A lysine sits in a loop of the target, flanked in sequence by a tryptophan and a tyrosine, a flexible, positively charged side chain between aromatic rings. It belongs to an antitoxin SocA-like Panacea domain-containing protein from Gammaproteobacteria, and the binder facing it is a 116-residue nanobody. All structures and outcomes here are computed predictions, and none has been checked by experiment.

The target sequence: MLCNKCGCPVMYDALDVAYKILQLAKSKGIALSNLQLQKLVYISHGYMLGWKSKELVKDDIQAWKYGPVIHSIYNQFKEHGANKIPTDGIDNISIGVDFTEDELTCMNGVLDLYAKRTPESLITITHQENTPWDEIWNKQNGKASYFSKIPNHIIQNHYRKVVTDPSSVSGL

The starting nanobody: QLQLVESGGGLVQAGGSLRLSCTASGSTDDMGWFRQGPGKEREFVAYIDYTGRETYYADSVKGRFTISRDNAKNTLYLQMNSLKSEDTAVYYCAADESGAYFLDVWGKGTRVTVSS

Predicted structure:
């Protein structure tokens, strides 16, 4: 994508963001399960939407029973079950994109705030009332479809509050 | 590795009933039924939690289908009543293996054909 270096907006494949988060987590001594990785990519996407009005990932974000899920990340790492994803050799994976300074700041900040939360804690904070997941899963009856999309405008409206008035929200 | 085997599919007249079974090779957490009709994407049918007490249904099947499980037999069921031609599909069982919080194991499916 040449537009990234020209200042054009760049949306990434969610797997590129996921691998970057794994690399950054490893450098901080943090191991992540598939569920934790899912939530951290979603939260990073939300913060970029709320902070910079930028869609970090191009993949759809879906409402599943246990919170927001990006299918490509689920499919890539599902073999590890509930275990931590091995990161031997993760620094050797060439991510074919250059993230901006703002995006790296966002991903590092999200890791600092949320990477040590248990999977259950991350589920709980995404399930709080009036979160994007709650809106789709409960209020719009997304559970009847299971894989319902969580639209970016709903995520952005919520994360603007997360960024500007965090005391006004109970979840992510 | 956990294996899931569906059975009970077949040809049935509209308005009829079928009961699908899915036998797991070991214990599972949450389970569900999905289906894929001709030329369509796979879609959700029904979900049941590991206790058997919490269930969810797609709107298109609510009131006609009932999901249940027998944890002593490691078996998931789908009772399908008042079948319609649009219920024609391959039905897949899915399960959460070892509390991963995802339905990450899938069966090969069983075909249901509803004739008019």
């Amino acid at each position: 994508m040449l537009c990234n270096k020209c200042g054009c907006p760049v949306m990434y494949d969610a797997l590129d963001v996921a691998y970057k988060i794994l690399q950054l987590a490893k450098s901080k001594g943090i191991a992540l399960s598939n569920l934790q990785l899912q939530k951290l990519v979603y939260i990073s996407h939300g913060y970029m939407l709320g902070w910079k009005s930028k869609e970090l990932v191009k993949d759809d974000i879906q409402a599943w029973k246990y919170g927001p899920v990006i299918h490509s990340i689920y499919n890539q790492f599902k073999e590890h079950g509930a275990n931590k994803i091995p990161t031997d050799g993760i620094d050797n994976i060439s991510i074919g994109v250059d993230f901006t300074e703002d995006e790296l700041t966002c991903m590092n900040g999200v890791l600092d705030l949320y990477a040590k939360r248990t999977p259950e804690s991350l589920i709980t904070i995404t399930h709080q009332e009036n979160t994007p997941w709650d809106e789709i899963w409960n209020k719009q009856n997304g559970k009847a479809s299971y894989f319902s999309k969580i639209p970016n405008h709903i995520i952005q409206n919520h994360y603007r509050k997360v960024v500007t008035d965090p005391s006004s929200v109970s979840g992510l | 590795q956990l294996q899931l085997v569906e059975s009970g599919g077949g040809l049935v007249q509209a308005g009829g009933s079928l009961r699908l079974s899915c036998t797991a090779s070991g214990s599972t957490d949450d389970m569900g039924w999905f289906r894929q009709g001709p030329g369509k994407e796979r879609e959700f049918v029904a979900y049941i939690d590991y206790t058997g007490r919490e269930t969810y249904y797609a709107d298109s099947v609510k009131g006609r289908f009932t999901i249940s499980r027998d944890n002593a037999k490691n078996t998931l069921y789908l009772q399908m009543n008042s079948l319609k031609s649009e219920d024609t599909a391959v039905y897949y069982c899915a399960a959460d293996e070892s509390g991963a919080y995802f339905l990450d194991v899938w069966g090969k499916g069983t075909r249901v054909t509803v004739s008019s």

Residues are numbered sequentially along each chain, without an antibody numbering scheme. The lysine is K65, and in the starting model it forms a salt bridge with binder E54 while binder Y47 and Y56 rest against it. Binder D30 hydrogen bonds to the neighbouring target Y66, and binder F34 and F44 cover the target loop from A144 to F147. The nanobody's third hypervariable loop, CDR3, sets Y101 and F102 against the target's helices. Each round alters the parent sequence, meaning the best design so far.

Round 1 pairs Y to F at position 47 with L to G at position 103, and the combination is predicted to be strongly deleterious. In the parent, Y47 lies against target K65 and Y146, while L103 touches Y146 and hydrogen bonds through its backbone to target Y74. The variant cannot be placed reliably on the target. The lost hydroxyl or a floppier CDR3 could be responsible, and this round cannot separate them.

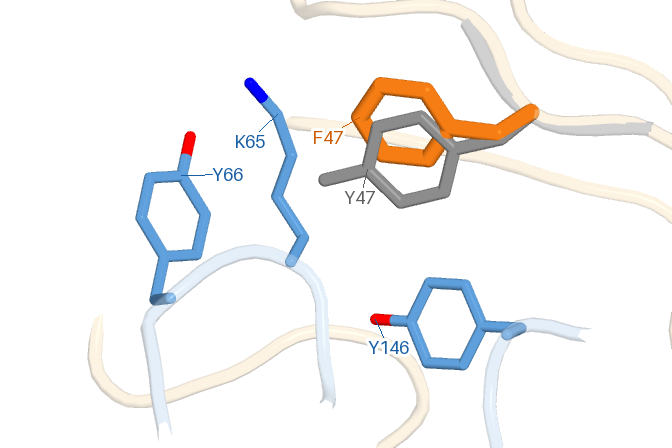
Y to F at position 47, with the variant laid onto the parent's pose, showing the old side chain in gray, the new one in orange and target K65, Y66 and Y146 in blue. Each close-up shows one of several predicted models, with close polar atoms joined by dashes; the discussion ignores those that don't recur across predictions.

Round 2, G to R at position 99, comes out ahead in the prediction. The glycine only grazes target A82, whereas the long, positive arginine reaches target E120 and forms a salt bridge. Elsewhere, binder W106 gains a hydrogen bond to target Y74, and binder L103 slips off target Y146. The new charge pair is the likeliest source of the gain, and R99 joins the parent sequence.

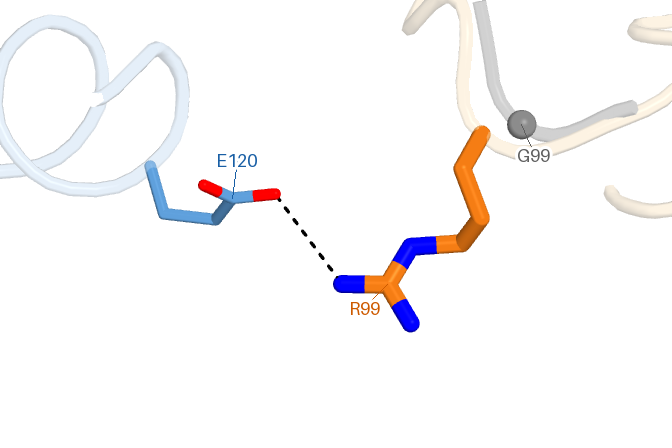
G to R at position 99, with target E120.

In round 3, F to Q at position 102 is predicted to weaken binding. The phenylalanine occupies a largely hydrophobic patch made of target N34, L35, Q38, W64, V69 and Y74. Glutamine hydrogen bonds to N34 and still touches Y74 but gives up the rest. The polar bond apparently does not repay the loss of buried nonpolar surface.

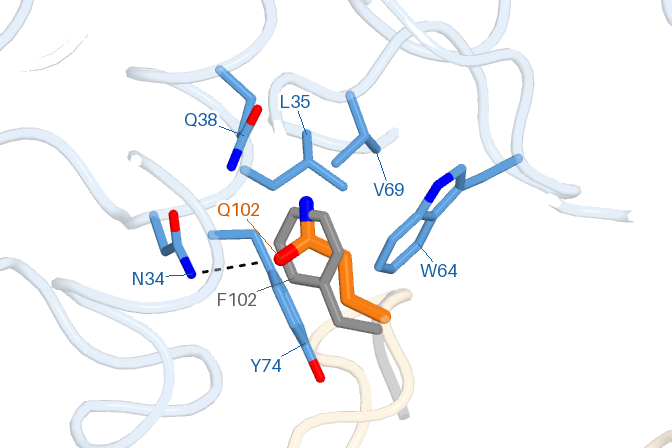
F to Q at position 102, among target N34, L35, Q38, W64, V69 and Y74.

Round 4 tries A to L at position 100, which is predicted to be very harmful. The alanine's methyl group fits against target G81 and A82, and with leucine there is no dependable model of the complex. The binder comes close to the target's backbone here, so there is probably too little room for a large, branched side chain.

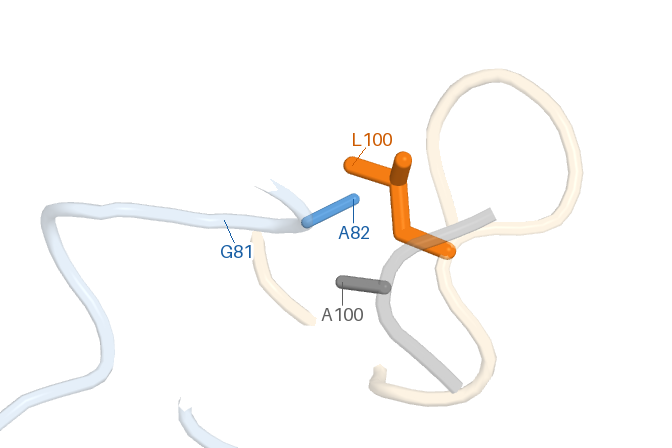
A to L at position 100, beside target G81 and A82.

Round 5 combines Y to F at position 56 with F to L at position 102, and together they are predicted to strengthen binding. F56 keeps the tyrosine's contacts with target K65 and K143 and adds W137 and Y146, perhaps because a ring without a hydroxyl settles more easily among aromatic neighbours. L102 lets go of target Q38 and V69 but still offers a nonpolar surface to N34, L35, W64 and Y74. Neither substitution is tested alone, so the credit belongs to the pair, and both are carried forward.

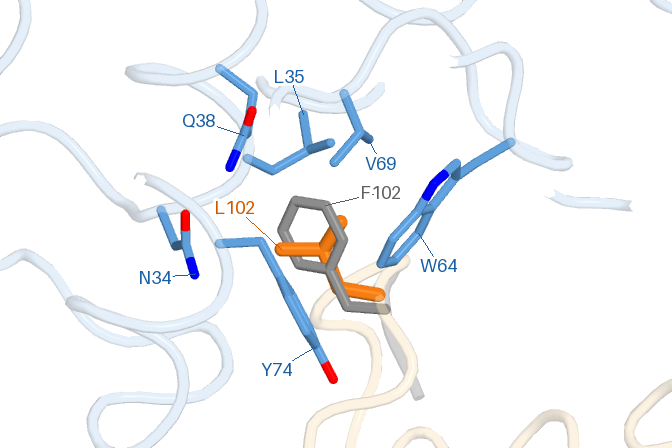
F to L at position 102, with target N34, L35, Q38, W64, V69 and Y74.

With S to V at position 98 and A to G at position 100, round 6 comes out far behind in the prediction. In the parent, S98 just brushes target A82, and A100 rests on G81 and A82. The variant finds no convincing placement. Valine adds bulk near the backbone while glycine removes a methyl group and adds flexibility, and either might unsettle CDR3.

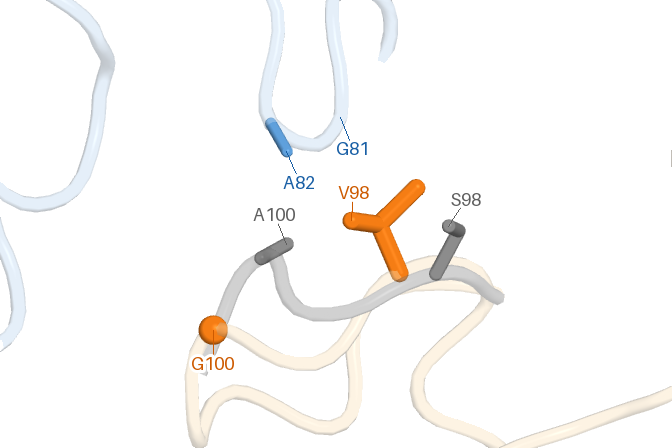
S to V at position 98 and A to G at position 100, overlaid on the parent's pose near target G81 and A82.

Round 7 makes the substitution D to F at position 30, and predicted binding weakens sharply. In the current parent, the aspartate forms a salt bridge with target K65 as well as its hydrogen bond to Y66. Phenylalanine's ring can supply neither, which may be why the modelled nanobody no longer has a trustworthy position on the target.

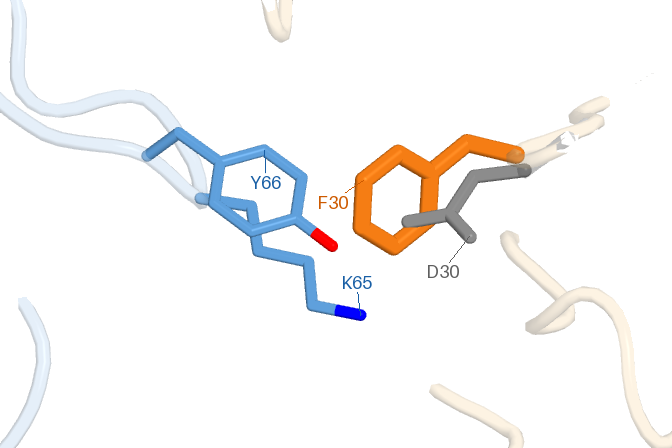
D to F at position 30, overlaid on the parent's pose with target K65 and Y66.

Round 8 brings Y to G at position 47 and L to F at position 103, a pairing predicted to be highly deleterious. Glycine loses the tyrosine's hold on target K65 and Y146. F103 retains the backbone hydrogen bond to target Y74 but lacks the contact with Y146 that leucine has regained in this parent. Binder F44 also comes away from target A144. Packing thins across this side of the interface, though the blame cannot be assigned to either substitution alone.

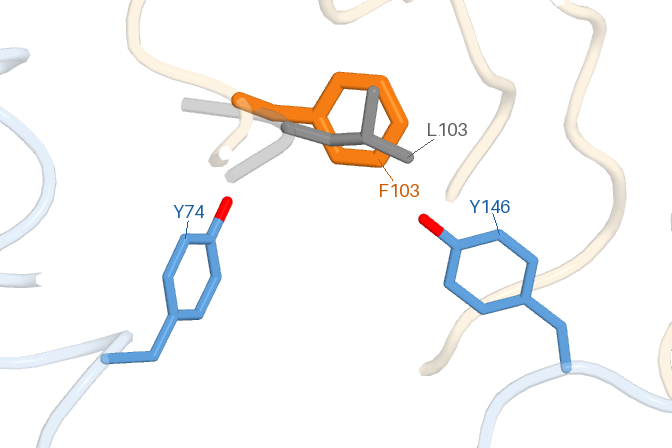
L to F at position 103, with target Y74 and Y146.

In round 9, Y to V at position 101 is predicted to do great harm. The tyrosine spans target L35, Y66, P119, E120 and I123 and hydrogen bonds to E120. The valine variant yields no reliable complex, presumably because so short a side chain can neither cover that surface nor offer a polar tip.

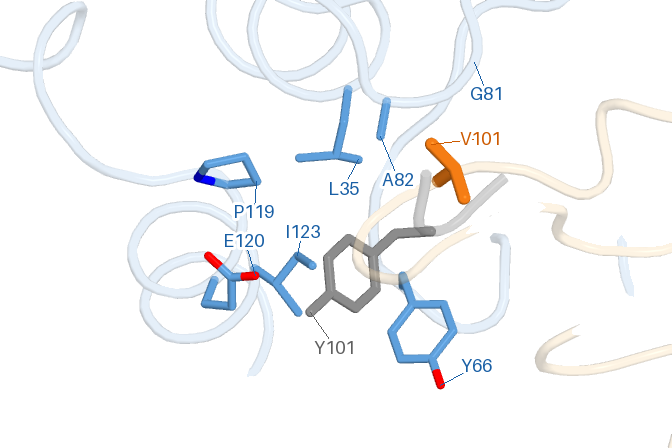
Y to V at position 101, overlaid on the parent's pose among target L35, Y66, P119, E120 and I123.

Round 10, A to S at position 100, is predicted to be beneficial. Serine sits against target G81 and A82 just as alanine does, so the contacts do not explain the gain. It is small enough to suit a space that seemed too tight for leucine, and S100 enters the parent sequence.

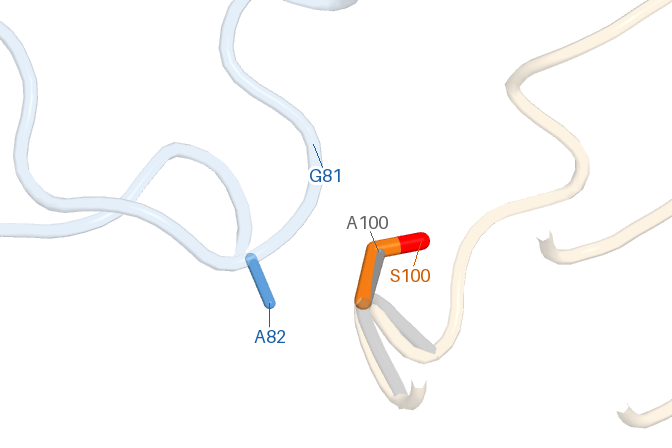
A to S at position 100, beside target G81 and A82.

Round 11 tests D to S at position 30, and the variant falls well behind in the prediction. The aspartate's hydrogen bond to target Y66 gives way to a glancing touch, and binder Y47 and F56 both lose contact with target Y146. Polarity alone seems insufficient here, as serine lacks both the reach and the charge of aspartate.

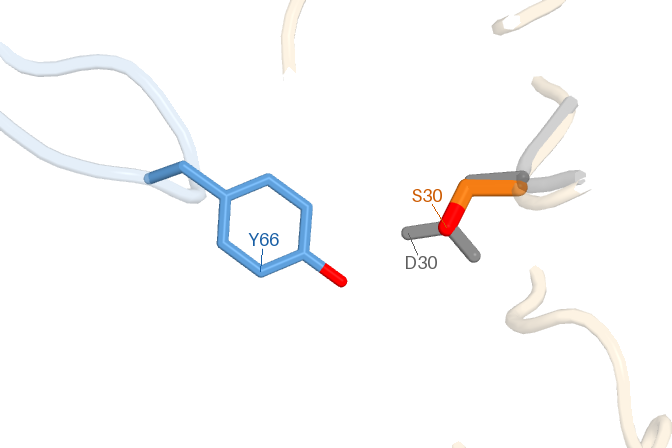
D to S at position 30, with target Y66.

In round 12, L to Y at position 102 is predicted to be harmful. Tyrosine keeps the leucine's contacts with target N34, L35, W64 and Y74 and adds Q38 and V69, so the contacts alone do not account for the result. One possibility is that its hydroxyl is costly to bury without a hydrogen-bond partner. Touching more of the target does not necessarily make a better design.

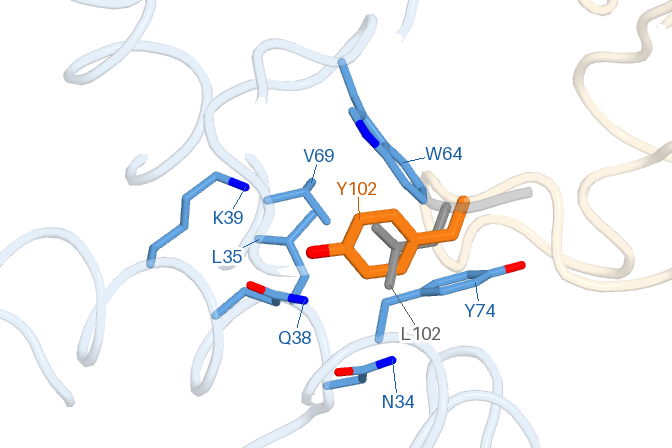
L to Y at position 102, among target N34, L35, Q38, K39, W64, V69 and Y74.

Round 13 introduces D to V at position 30, which is predicted to weaken binding greatly. Valine leans on target Y66 but cannot replace the hydrogen bond. The effects spread: binder Y47 picks up target W137 and binder L102 picks up Q38, while binder F56 loses K65, W137 and Y146. Taken with the phenylalanine and serine variants, this suggests that the aspartate helps keep the wider interface aligned.

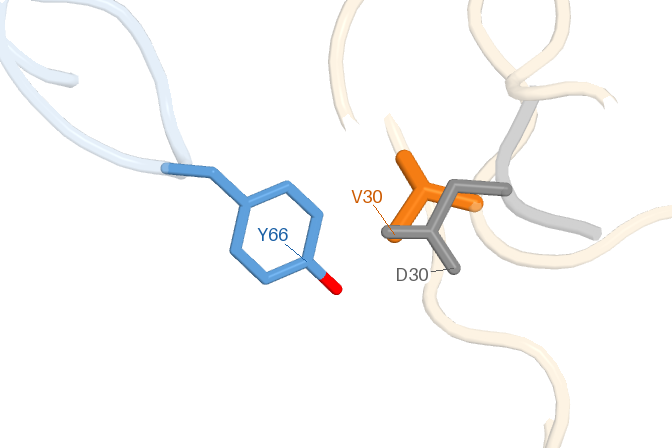
D to V at position 30, with target Y66.

Round 14, Y to L at position 101, comes out a long way behind in the prediction. Leucine preserves the contacts with target L35, Y66 and I123 but loses P119 and E120, including the hydrogen bond. A purely hydrophobic side chain appears to do only part of the tyrosine's job.

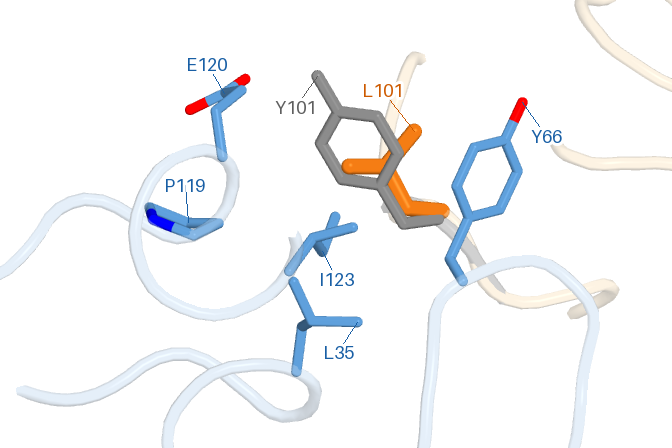
Y to L at position 101, with target L35, Y66, P119, E120 and I123.

Round 15 tries Y to N at position 101, and the substitution is predicted to be severely deleterious. Where tyrosine stretches from target L35 to E120, asparagine leaves no credible bound arrangement to inspect. It can donate a hydrogen bond, but it is short and has little nonpolar surface. Alongside valine and leucine, it implies that this position needs length, a broad face and a polar tip together.

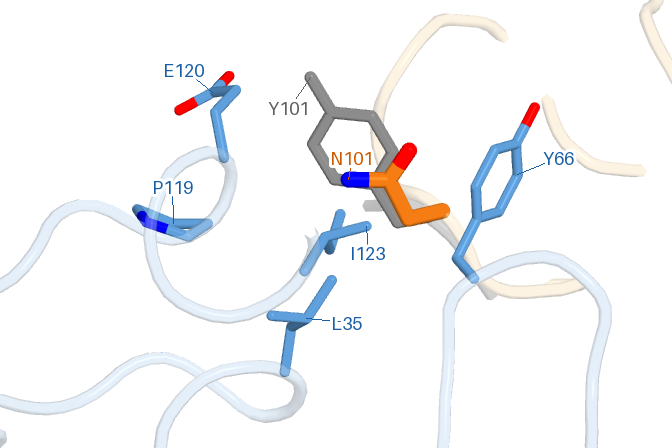
Y to N at position 101, with target L35, Y66, P119, E120 and I123.

In round 16, Y to T at position 47 weakens predicted binding. Threonine still touches target Y146 but no longer reaches K65, and binder F56 loses target W137 and Y146. The ring at position 47 may therefore both pack against the target and brace F56.

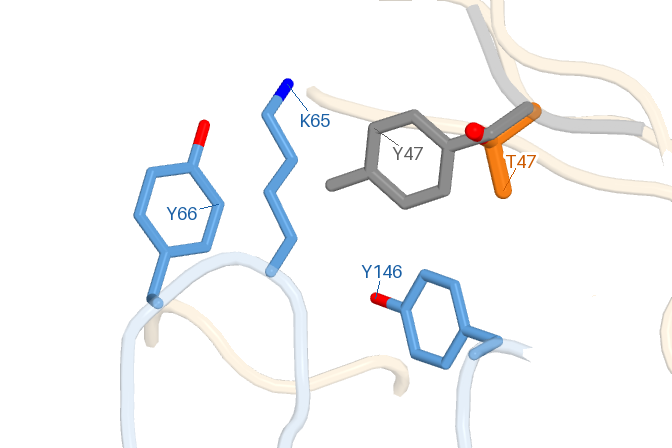
Y to T at position 47, with target K65, Y66 and Y146.

Round 17 changes E to Y at position 54, and the predicted harm is large. Tyrosine lies against target K65, but the glutamate's salt bridge is gone, and binder F44 parts from target A144. The negative charge seems to matter more here than simple contact with the lysine.

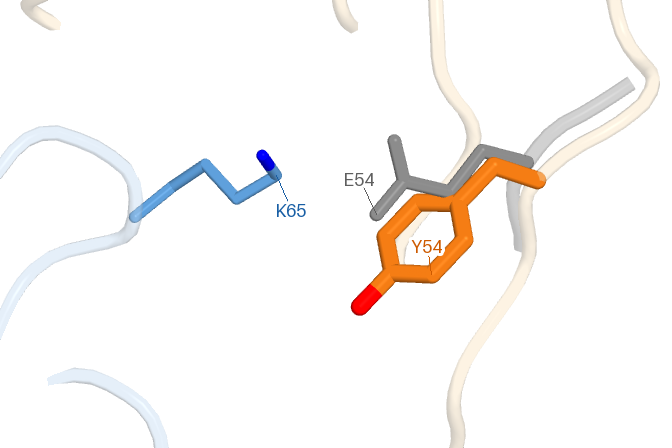
E to Y at position 54, with target K65.

The best design overall is the parent sequence that emerges from round 10. It carries Y to F at position 56, G to R at position 99, A to S at position 100 and F to L at position 102. It comes out far ahead of the starting nanobody in the prediction, and its interface is modelled with confidence.

Its sequence: QLQLVESGGGLVQAGGSLRLSCTASGSTDDMGWFRQGPGKEREFVAYIDYTGRETFYADSVKGRFTISRDNAKNTLYLQMNSLKSEDTAVYYCAADESRSYLLDVWGKGTRVTVSS

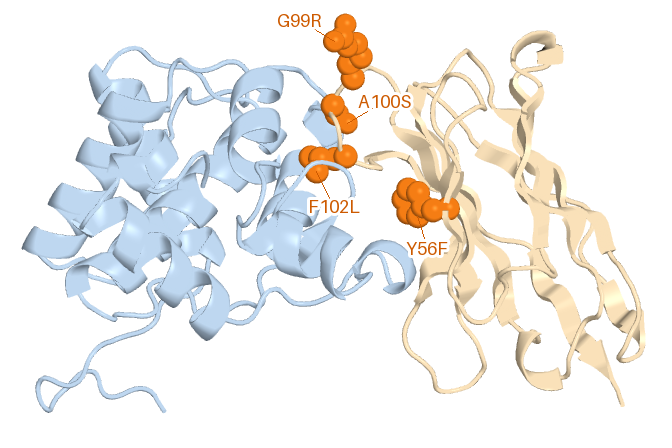
The whole final complex, with the target in pale blue, the binder in pale orange and the side chains that differ from the start as orange spheres.

Around target K65 and Y66, the predictions favor acidic binder residues backed by aromatic ones. Glutamate at position 54 pairs with the lysine, aspartate at position 30 hydrogen bonds to the tyrosine, and rings at positions 47 and 56 lie against target K65 and Y146. Binder F34 and F44 extend that packing, although neither is varied in these rounds.

Along CDR3, they favor arginine at position 99 and tyrosine at position 101, both engaging target E120, with the tyrosine's ring also covering target L35 and I123. Position 100 suits a small residue against target G81 and A82, with serine the best of those tried. Position 102 suits a nonpolar one, leucine or phenylalanine, against target L35, W64 and Y74, while the binder's backbone at position 103 hydrogen bonds to Y74.

The predictions argue against removing either acid, shrinking the rings at positions 47 or 101, crowding position 100, or placing a polar group at position 102. Every variant that introduces a glycine also fares much worse, but each carries a second substitution, so that caution is less certain.